Recognition of a YkgJ family cysteine cluster protein by an antibody Fv

The surface covered by this antibody fragment is mostly helical. One stretch is rich in charged side chains, a second offers small and nonpolar residues beside an arginine, and a loop adds a phenylalanine. It belongs to a YkgJ family cysteine cluster protein from Thermodesulfobacteriota. Every structure and every effect on binding described here comes from computation, not experiment.

The target sequence is: MHLTALVKQLQDIYDDFEKAVSGYKAFAVCRAGCAFCCTTVGNVDITTLEGMVIRNHLLTLPQKHRLRLKKALDANRRAKTPGALVPCPFLAADQTCAVYAVRPFSCRRLYSVKTCSADGPVLHREAAVLSETAVAALQRLDNTGYSGHISHILQLLDMPRFRKLYLSGGFDPPEIMEFGKAHGIVINRFTAFGKPLPTIPTQCPGETT

The starting binder is: VH: QVQLQESGAEVMKPGASVKISCKATGYLFEFFFMEWVKQRPGHGLEWIGEILPKPGITYYNEKFKGKATFTADTSSNTAYMQLSSLTSEDSAVYYCARLRSSGGYWGQGTTLTVSS VL: DIELTQSPATLSVTPGDSVSLSCRASQSISNDLHWYQQKSHESPRLLIKYATTLLSGIPSRFSGSGSGTDFTLSINSVETEDFGMYFCQQGKSRPYTFGGGTKLEIK

In silico complex, binder last:
């Protein structure tokens, strides 16, 4: 597995998405310091490839910082029950994202053309279609990997046996079957085109025309 | 490795239509925008527009709306540009390209000559 | 539309000279500016992406700088293979646009 080459292609997918939606983003009301999505949407789903990018970034942080984030991730997993909206483990007390520079696509695709309410962000219809295409591309790129909630994907990547197999390009779904069923992990290779990861709850339909 | 192979040169009469193809290999064709660019001597490079092959989303430079039409065949990894109602101003070299990806990949160019 | 103005239109130099090519945008494009070389009868070749990132396989005598509206391509000690056309291109917003080009020619 050529992780560096895959990360370059992952970045290409991000860049193509950002260019495609730039016109719609010009009408977004989001501002720096807003953490509404990090607290209210509650579900940050990622691929294992994105998880490796985040994990490698965390390894560059001071040890005290890493330990604090590890505790936040553990607490997040314990609080995460089916349907529960639990704040993102990377949201700092000052309302900043601890992994902003390497944030996954689930966070990059979130724009709102109206002030967010209990219904969540409001996305332009074309941006929602483009985001579905990008998720499909990410899962095709990471075709020996998996997708699920950020806390559980990072937990999976912390298991040395799984990580070693994944980085070697190995693909053995039975090895993680119990973990996957328990935590809603999907197999990227078997996701249908146009049926990507769970994303924004239905309360935010993405229709703004 | 990414490669873009365009169809061969065309000589056309005014008022006709032409379809230029671009066969792509070495990447996930259906998930990335394909760009089309026009080059005339003395006029530099002009972006005509782009297509995202799946689900077939297109964006056109306003200058070329009604002139150019993009399609794509994901089963053959081939993008197409049709130019209609040809005039001498359509005589140019036409490129397919990937302008957003690392590496900047371009087809070899298709020369179109429109003359009576 | 974002206009890109390249200057000068022509640079006549001898091999070994160092040169700077300018690209100026009509509004801020952050770092979304890319430099291409085009030799006669060839497709454009990407040299630098995102203002400063040199592509693999491009000689280190090429470098890029700038952000916002003002961008520069520098060639340190021009070689005979460097003569040709140079274009800048913005990818910030549709329609994507190219500069008019700078011809680098032998003096």
């Amino acid at each position: 597995m050529h992780l560096t080459a895959l990360v370059k292609q992952l970045q290409d997918i991000y860049d193509d998405f950002e260019k495609a939606v730039s016109g719609y983003k010009a009408f977004a009301v989001c501002r720096a310091g807003c953490a509404f999505c990090c607290t209210t949407v509650g579900n940050v789903d990622i691929t294992t490839l994105e998880g490796m990018v985040i994990r490698n970034h965390l390894l560059t942080l001071p040890q005290k910082h890493r330990l604090r984030l590890k505790k936040a991730l553990d607490a997040n997993r314990r609080a995460k029950t089916p349907g529960a909206l639990v704040p993102c483990p990377f949201l700092a007390a000052d309302q900043t994202c601890a992994v902003y520079a390497v944030r996954p696509f689930s966070c990059r695709r979130l724009y709102s053309v109206k002030t967010c309410s209990a219904d969540g962000p409001v996305l332009h219809r074309e941006a929602a279609v483009l985001s579905e295409t990008a998720v499909a591309a990410l899962q095709r790129l990471d075709n020996t990997g998996y997708s699920g909630h950020i806390s559980h994907i990072l937990q999976l990547l912390d298991m040395p046996r799984f990580r070693k197999l994944y980085l070697s390009g190995g693909f053995d779904p039975p090895e993680i079957m119990e973990f996957g069923k328990a935590h809603g992990i999907v197999i990227n290779r078997f996701t249908a085109f146009g049926k990507p990861l769970p994303t924004i709850p239905t309360q935010c339909p993405g229709e703004t025309t | 490795q990414v490669q873009l192979q365009e169809s061969g040169a065309e000589v056309m009469k005014p008022g006709a239509s032409v379809k230029i193809s671009c066969k792509a290999t070495g990447y996930l064709f259906e998930f990335f925008f394909m760009e089309w660019v026009k080059q005339r001597p003395g006029h530099g490079l002009e972006w005509i527009g782009e297509i995202l092959p799946k689900p077939g989303i297109t964006y056109y430079n306003e200058k070329f709306k009604g002139k150019a039409t993009f399609t794509a065949d994901t089963s053959s990894n081939t993008a197409y540009m049709q130019l209609s109602s040809l005039t001498s101003e359509d005589s140019a070299v036409y490129y397919c390209a990937r302008l957003r990806s690392s590496g900047g990949y371009w087809g070899q160019g298709t020369t179109l000559t429109v003359s009576s | 539309d974002i206009e890109l103005t390249q200057s000068p239109a022509t640079l006549s130099v001898t091999p070994g000279d160092s040169v700077s090519l300018s690209c100026r945008a009509s509004q801020s494009i952050s770092n979304d500016l890319h430099w291409y070389q085009q030799k006669s009868h060839e497709s454009p070749r990407l040299l630098i992406k995102y203002a400063t990132t040199l592509l693999s396989g491009i000689p280190s005598r090429f470098s890029g700088s700038g952000s916002g509206t003002d961008f520069t391509l520098s060639i340190n000690s021009v070689e005979t293979e460097d003569f040709g056309m140079y274009f800048c291109q913005q990818g910030k917003s549709r329609p994507y646009t190219f500069g008019g080009g700078t011809k680098l020619e032998i003096k």

Numbering runs sequentially along each chain and follows no antibody scheme. At the start, the first heavy-chain binding loop presents three phenylalanines: F31 lies against target A136, A137 and R140, F32 against target D12, I13 and D16, and F33 against target A20 and L130. Salt bridges join heavy-chain E30 to target R140 and light-chain D32 to target K19. Each step modifies the current lead, the best design so far.

The first step combines heavy-chain E50S, L52I and K54Y. The glutamate has no lasting target contact, the leucine rests on target T133, and the lysine on target F193. Carrying these substitutions, the binder is predicted to bind better than the starting design, and it becomes the current lead. The serine makes no steady contact and the isoleucine only grazes target T133, but the tyrosine meets both T133 and F193. An aromatic ring may suit this uncharged patch, although its contribution is not isolated.

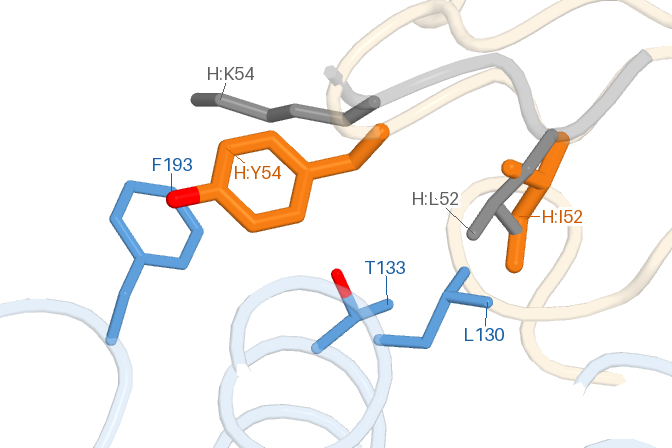
Heavy-chain K54Y and L52I, with old side chains gray, new ones orange, and target L130, T133 and F193 blue. Each close-up shows one of several predicted models, with close polar atoms joined by dashes; the discussion ignores those that don't recur across predictions.

The second step pairs heavy-chain F31L with light-chain Y50F. The phenylalanine covers target A136, A137, R140 and F193, while the tyrosine brushes target K19. For this pair, predicted binding is much lower, and the lead stands. No reliable bound arrangement emerges. Loss of the broad heavy-chain ring is a plausible cause, but the light-chain substitution may share responsibility.

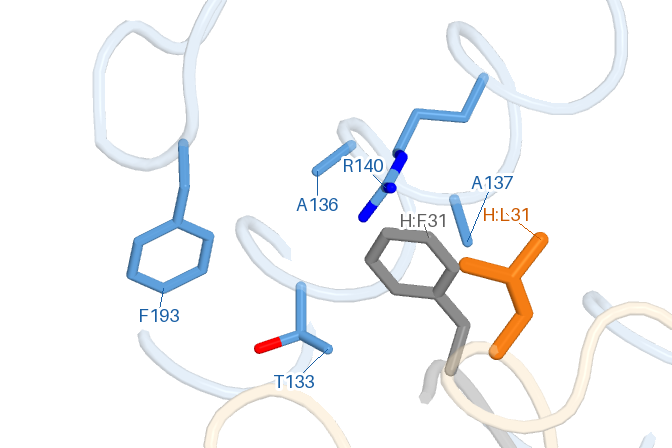
Heavy-chain F31L with target T133, A136, A137, R140 and F193.

The third step, heavy-chain Y105M, replaces a tyrosine that just reaches target K8. Modelled affinity after this substitution is reduced, and it is set aside. The methionine has no steady partner, while heavy-chain I52 settles onto target T133. These small shifts do not clearly explain the loss.

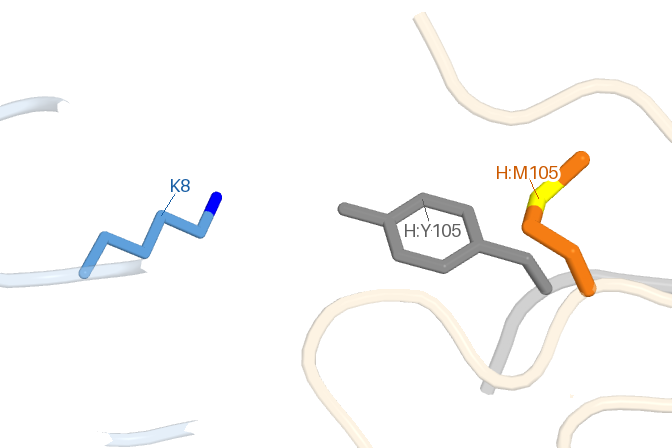
Heavy-chain Y105M with target K8.

The fourth step introduces heavy-chain S102E and light-chain R94M, where the old residues lightly touch target D12 and A20, respectively. As a result, computed affinity decreases sharply, and neither is kept. The binder cannot be placed with confidence. A glutamate near target D12 could repel that aspartate, though the methionine's effect cannot be separated.

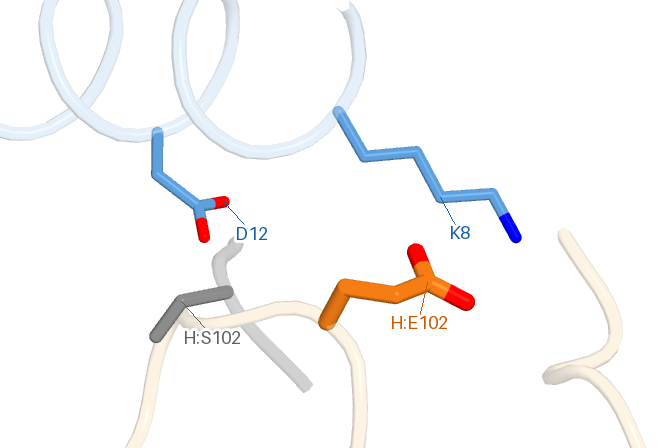
Heavy-chain S102E with target K8 and D12.

The fifth step is heavy-chain F32L, at the ring lying on target D12, I13 and D16. Following this substitution, the target is expected to be bound far better than by the current lead, which the variant replaces. Leucine retains the contacts with target I13 and D16. Heavy-chain L28 now reaches target I13, heavy-chain F33 meets target D16, and heavy-chain R98 forms a salt bridge with that aspartate. The smaller hydrophobic side chain probably lets its neighbors close in on the helix.

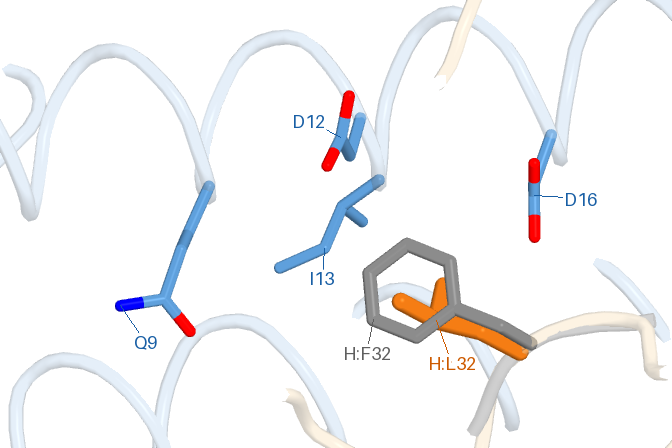
Heavy-chain F32L with target Q9, D12, I13 and D16.

The sixth step, heavy-chain L32R, exchanges that leucine on target I13 and D16 for arginine. With the current lead as the baseline, it greatly lowers predicted affinity, so leucine stays. No dependable complex results. Although aspartates lie nearby, a long charged side chain probably fits poorly against target I13.

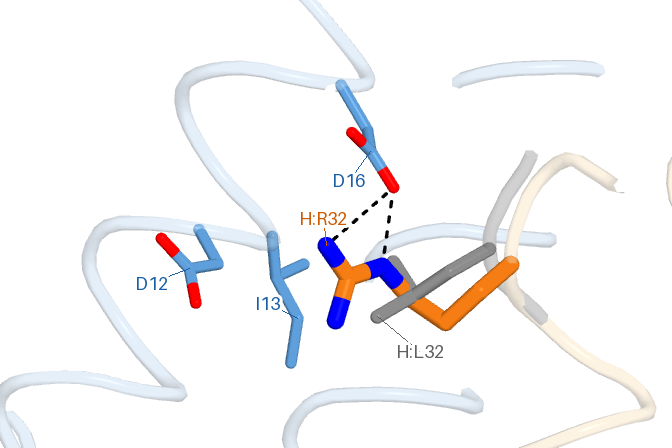
Heavy-chain L32R with target D12, I13 and D16.

The seventh step joins heavy-chain L32I and S102H. The leucine contacts target I13 and D16, and the serine skims target D12. Carrying both, the binder is severely impaired in modelled binding relative to the lead, which is retained. Its placement becomes uncertain. Isoleucine branches closer to the backbone than leucine, and histidine is bulkier than serine, so either could disturb a close fit.

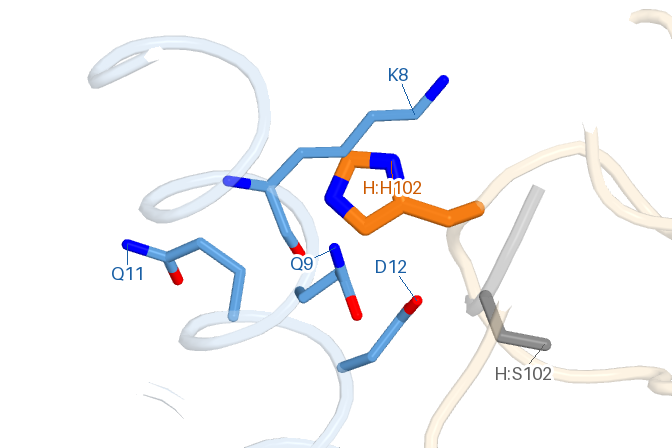
Heavy-chain S102H with target K8, Q9, Q11 and D12.

The eighth step combines heavy-chain Y105M with light-chain R94Q. The tyrosine now has no steady target contact, and the arginine grazes target K19 and A20. For this combination, predicted binding is higher, and both substitutions enter the lead. Neither new residue holds a contact with the target. Removing a positive charge near target K19 may relieve repulsion. The fourth step also removed it, but there the accompanying glutamate could have masked a benefit. Since Y105M alone was unfavorable in an earlier lead, the glutamine is the likelier contributor, though this is unproven.

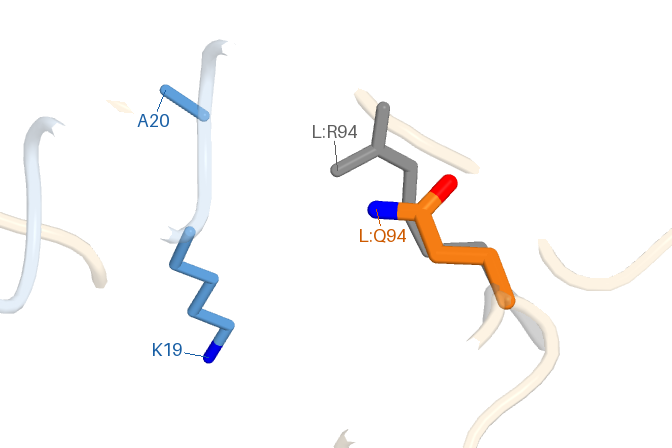
Light-chain R94Q with target K19 and A20.

The ninth step makes heavy-chain F31I and R100H. The phenylalanine spans target T133, A136, A137, R140 and F193, while the arginine lies against target K19 despite their like charges. Computed affinity after these substitutions is greatly reduced, and both are dropped. Isoleucine reaches only target T133 and A137. Target K19 touches the histidine but trades heavy-chain E35 and light-chain Y96 for light-chain D32 and G91. Lost packing may outweigh any relief of charge repulsion.

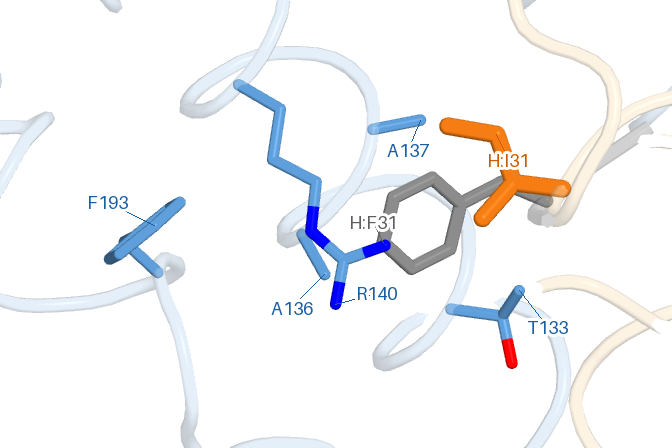
Heavy-chain F31I with target T133, A136, A137, R140 and F193.

The tenth step changes the same broadly engaged ring alone, through heavy-chain F31P. As a result, predicted affinity decreases, and phenylalanine remains. Proline touches only target A137. Elsewhere, target K19 again switches partners, and heavy-chain S101 loses its hydrogen bond to target D16. The ring therefore appears both to cover its own patch and to help position the other loops.

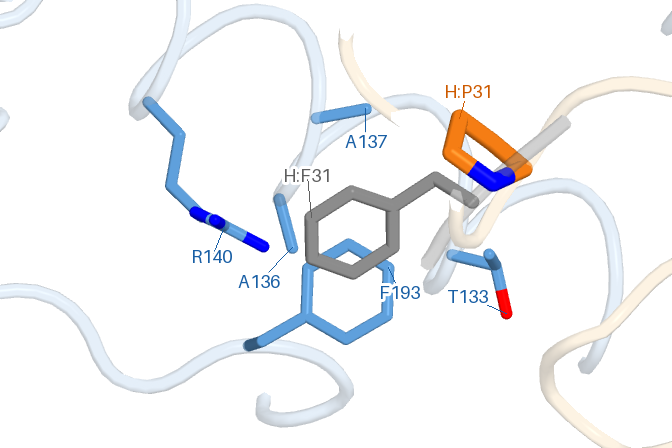
Heavy-chain F31P with target T133, A136, A137, R140 and F193.

The eleventh step brings heavy-chain Y54W and S101G. The tyrosine now rests on target G194, and the serine hydrogen bonds to target D16. Following these substitutions, the target is expected to be bound about as well as by the lead, which stays in place. Tryptophan lies against target L197, and glycine makes only glancing contact with target D12. Both changes may be tolerated, or new packing may offset the lost hydrogen bond.

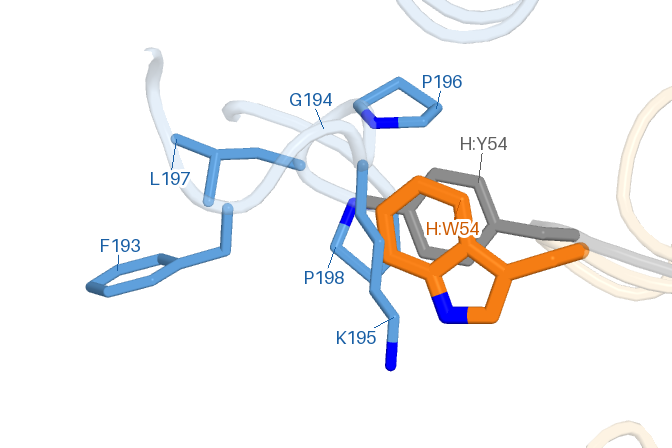
Heavy-chain Y54W with target residues F193 through P198.

The twelfth step, light-chain S93E, alters a serine with no persistent target contact. Against the current lead, it keeps modelled affinity near baseline and is not carried forward. The glutamate also finds no partner, which probably explains why its charge matters little.

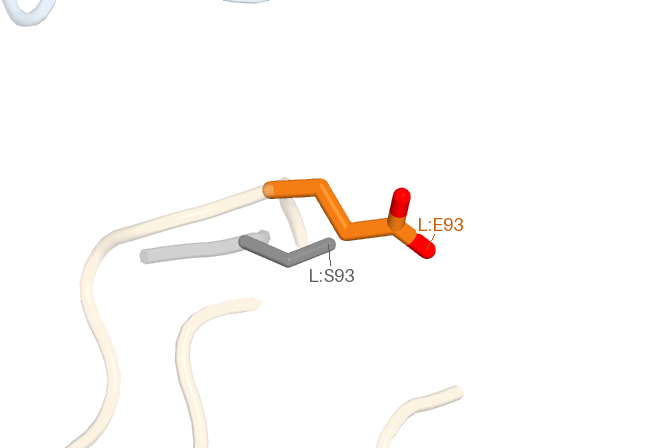
Light-chain S93E, with no target residue close enough to be drawn.

The thirteenth step combines heavy-chain Y54W, S101K and S102Y. The tyrosine touches target G194, and the two serines hydrogen bond to target D16 and D12, respectively. Carrying all three, the binder is impaired in predicted binding, and the lead is unchanged. Yet the tryptophan contacts target T133 and the loop from G194 to L197, the lysine forms a salt bridge with target D15, and the new tyrosine meets target K8 and D12. Heavy-chain R98 also pairs with target D12. These gains do not explain the result; perhaps the serines' hydrogen bonds are worth more than the contacts that replace them.

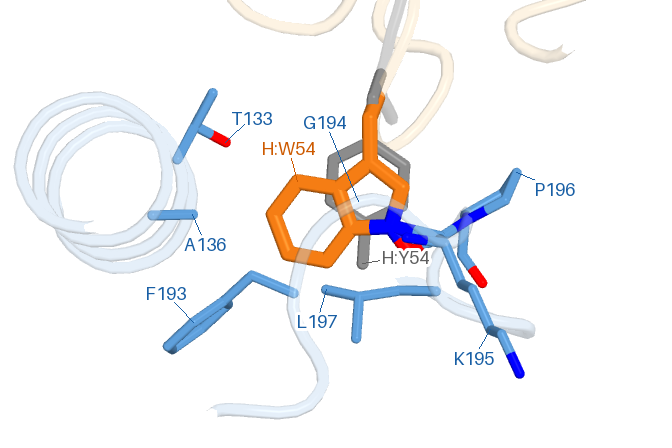
Heavy-chain Y54W with target T133, A136 and F193 through L197.

The fourteenth step makes heavy-chain L28I and F31L. The leucine lies on target I13, A137 and R140, and the phenylalanine on target T133, A136, A137, R140 and F193. For this pair, computed binding is far lower, and neither is adopted. The isoleucine gives up target I13 for L141, while the new leucine loses target R140. A weaker link between the helical stretches, the missing ring, or both may be responsible.

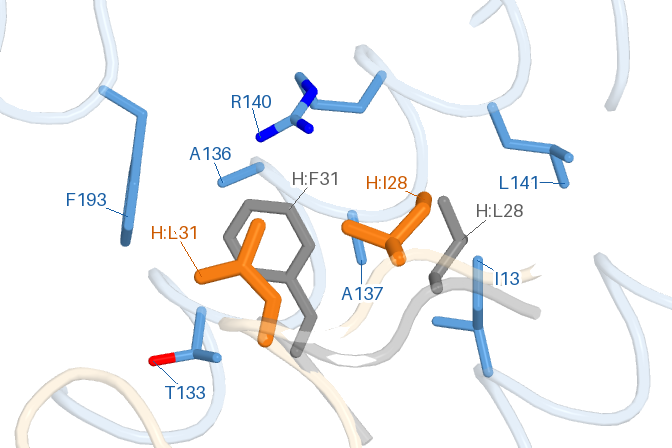
Heavy-chain F31L and L28I with target I13, T133, A136, A137, R140, L141 and F193.

The fifteenth step introduces heavy-chain F31Y, L32A and I52V. The phenylalanine covers the patch around target A137, the leucine meets target I13 and D16, and the isoleucine brushes target L130 and T133. Predicted affinity after these substitutions is much reduced, leaving the lead as it is. No trustworthy complex is available to interpret. The added hydroxyl might be hard to bury, and alanine might leave a gap over target I13.

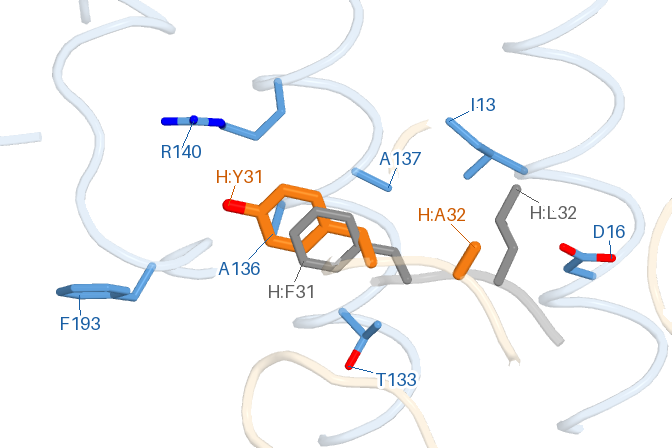
Heavy-chain F31Y and L32A with target I13, D16, T133, A136, A137, R140 and F193.

The sixteenth step makes heavy-chain E30Q, F31G and L32N. The glutamate pairs with target R140 and touches F193, the phenylalanine also lies on both, and the leucine contacts target I13 and D16. As a result of these substitutions, modelled affinity decreases steeply, and the variant is discarded. The binder sits differently, with glutamine at target D45 and H149, glycine just reaching target R109, and asparagine on target E132. Removing a salt bridge and two hydrophobic side chains probably leaves too little to hold the original site.

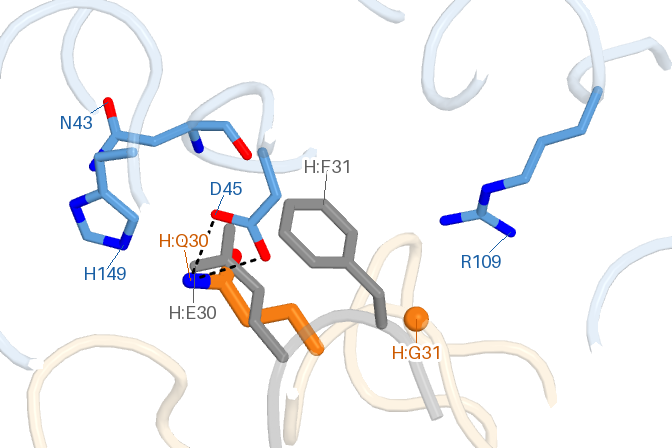
Heavy-chain F31G and E30Q, with the old binder laid onto the new pose, near target N43, D45, R109 and H149.

The best design overall comes from the eighth step and is predicted to bind far better than the start, with a confidently modelled interface. It carries heavy-chain F32L, E50S, L52I, K54Y and Y105M, together with light-chain R94Q.

Its sequence is: VH: QVQLQESGAEVMKPGASVKISCKATGYLFEFLFMEWVKQRPGHGLEWIGSIIPYPGITYYNEKFKGKATFTADTSSNTAYMQLSSLTSEDSAVYYCARLRSSGGMWGQGTTLTVSS VL: DIELTQSPATLSVTPGDSVSLSCRASQSISNDLHWYQQKSHESPRLLIKYATTLLSGIPSRFSGSGSGTDFTLSINSVETEDFGMYFCQQGKSQPYTFGGGTKLEIK

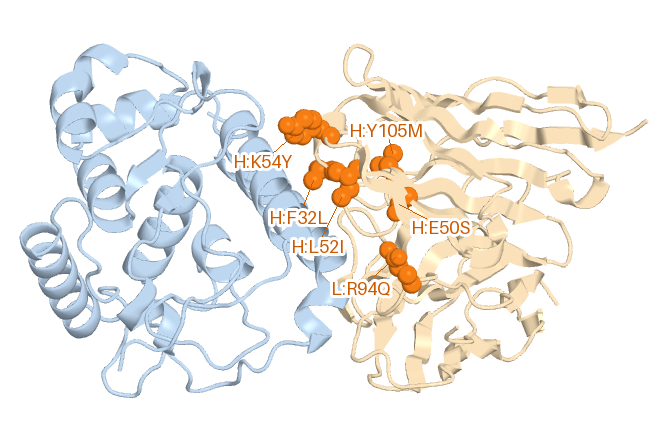
The final complex, with the target pale blue, the binder pale orange, and side chains that differ from the start as orange spheres.

The predictions favor an interface built on the first heavy-chain loop: phenylalanine at position 31 over target A136 and A137, leucines at 28 and 32 against target I13, and glutamate at 30 paired with target R140. Along the charged helix, they favor heavy-chain F33 and R98 at target D16, with small hydrogen-bonding residues at heavy-chain 101 and 102 facing target D16 and D12, although glycine appears tolerable at 101. Target K19 is met by heavy-chain E35 and light-chain Y96, and may prefer neutral glutamine to arginine at light-chain 94. Heavy-chain 54 appears to accept tyrosine or tryptophan, and light-chain 93 serine or glutamate. The predictions argue against replacing heavy-chain F31 or putting a large or charged residue at heavy-chain 32. Less certainly, because these changes came with others, they also disfavor small or beta-branched residues at heavy-chain 32 and bulky or acidic ones at heavy-chain 102.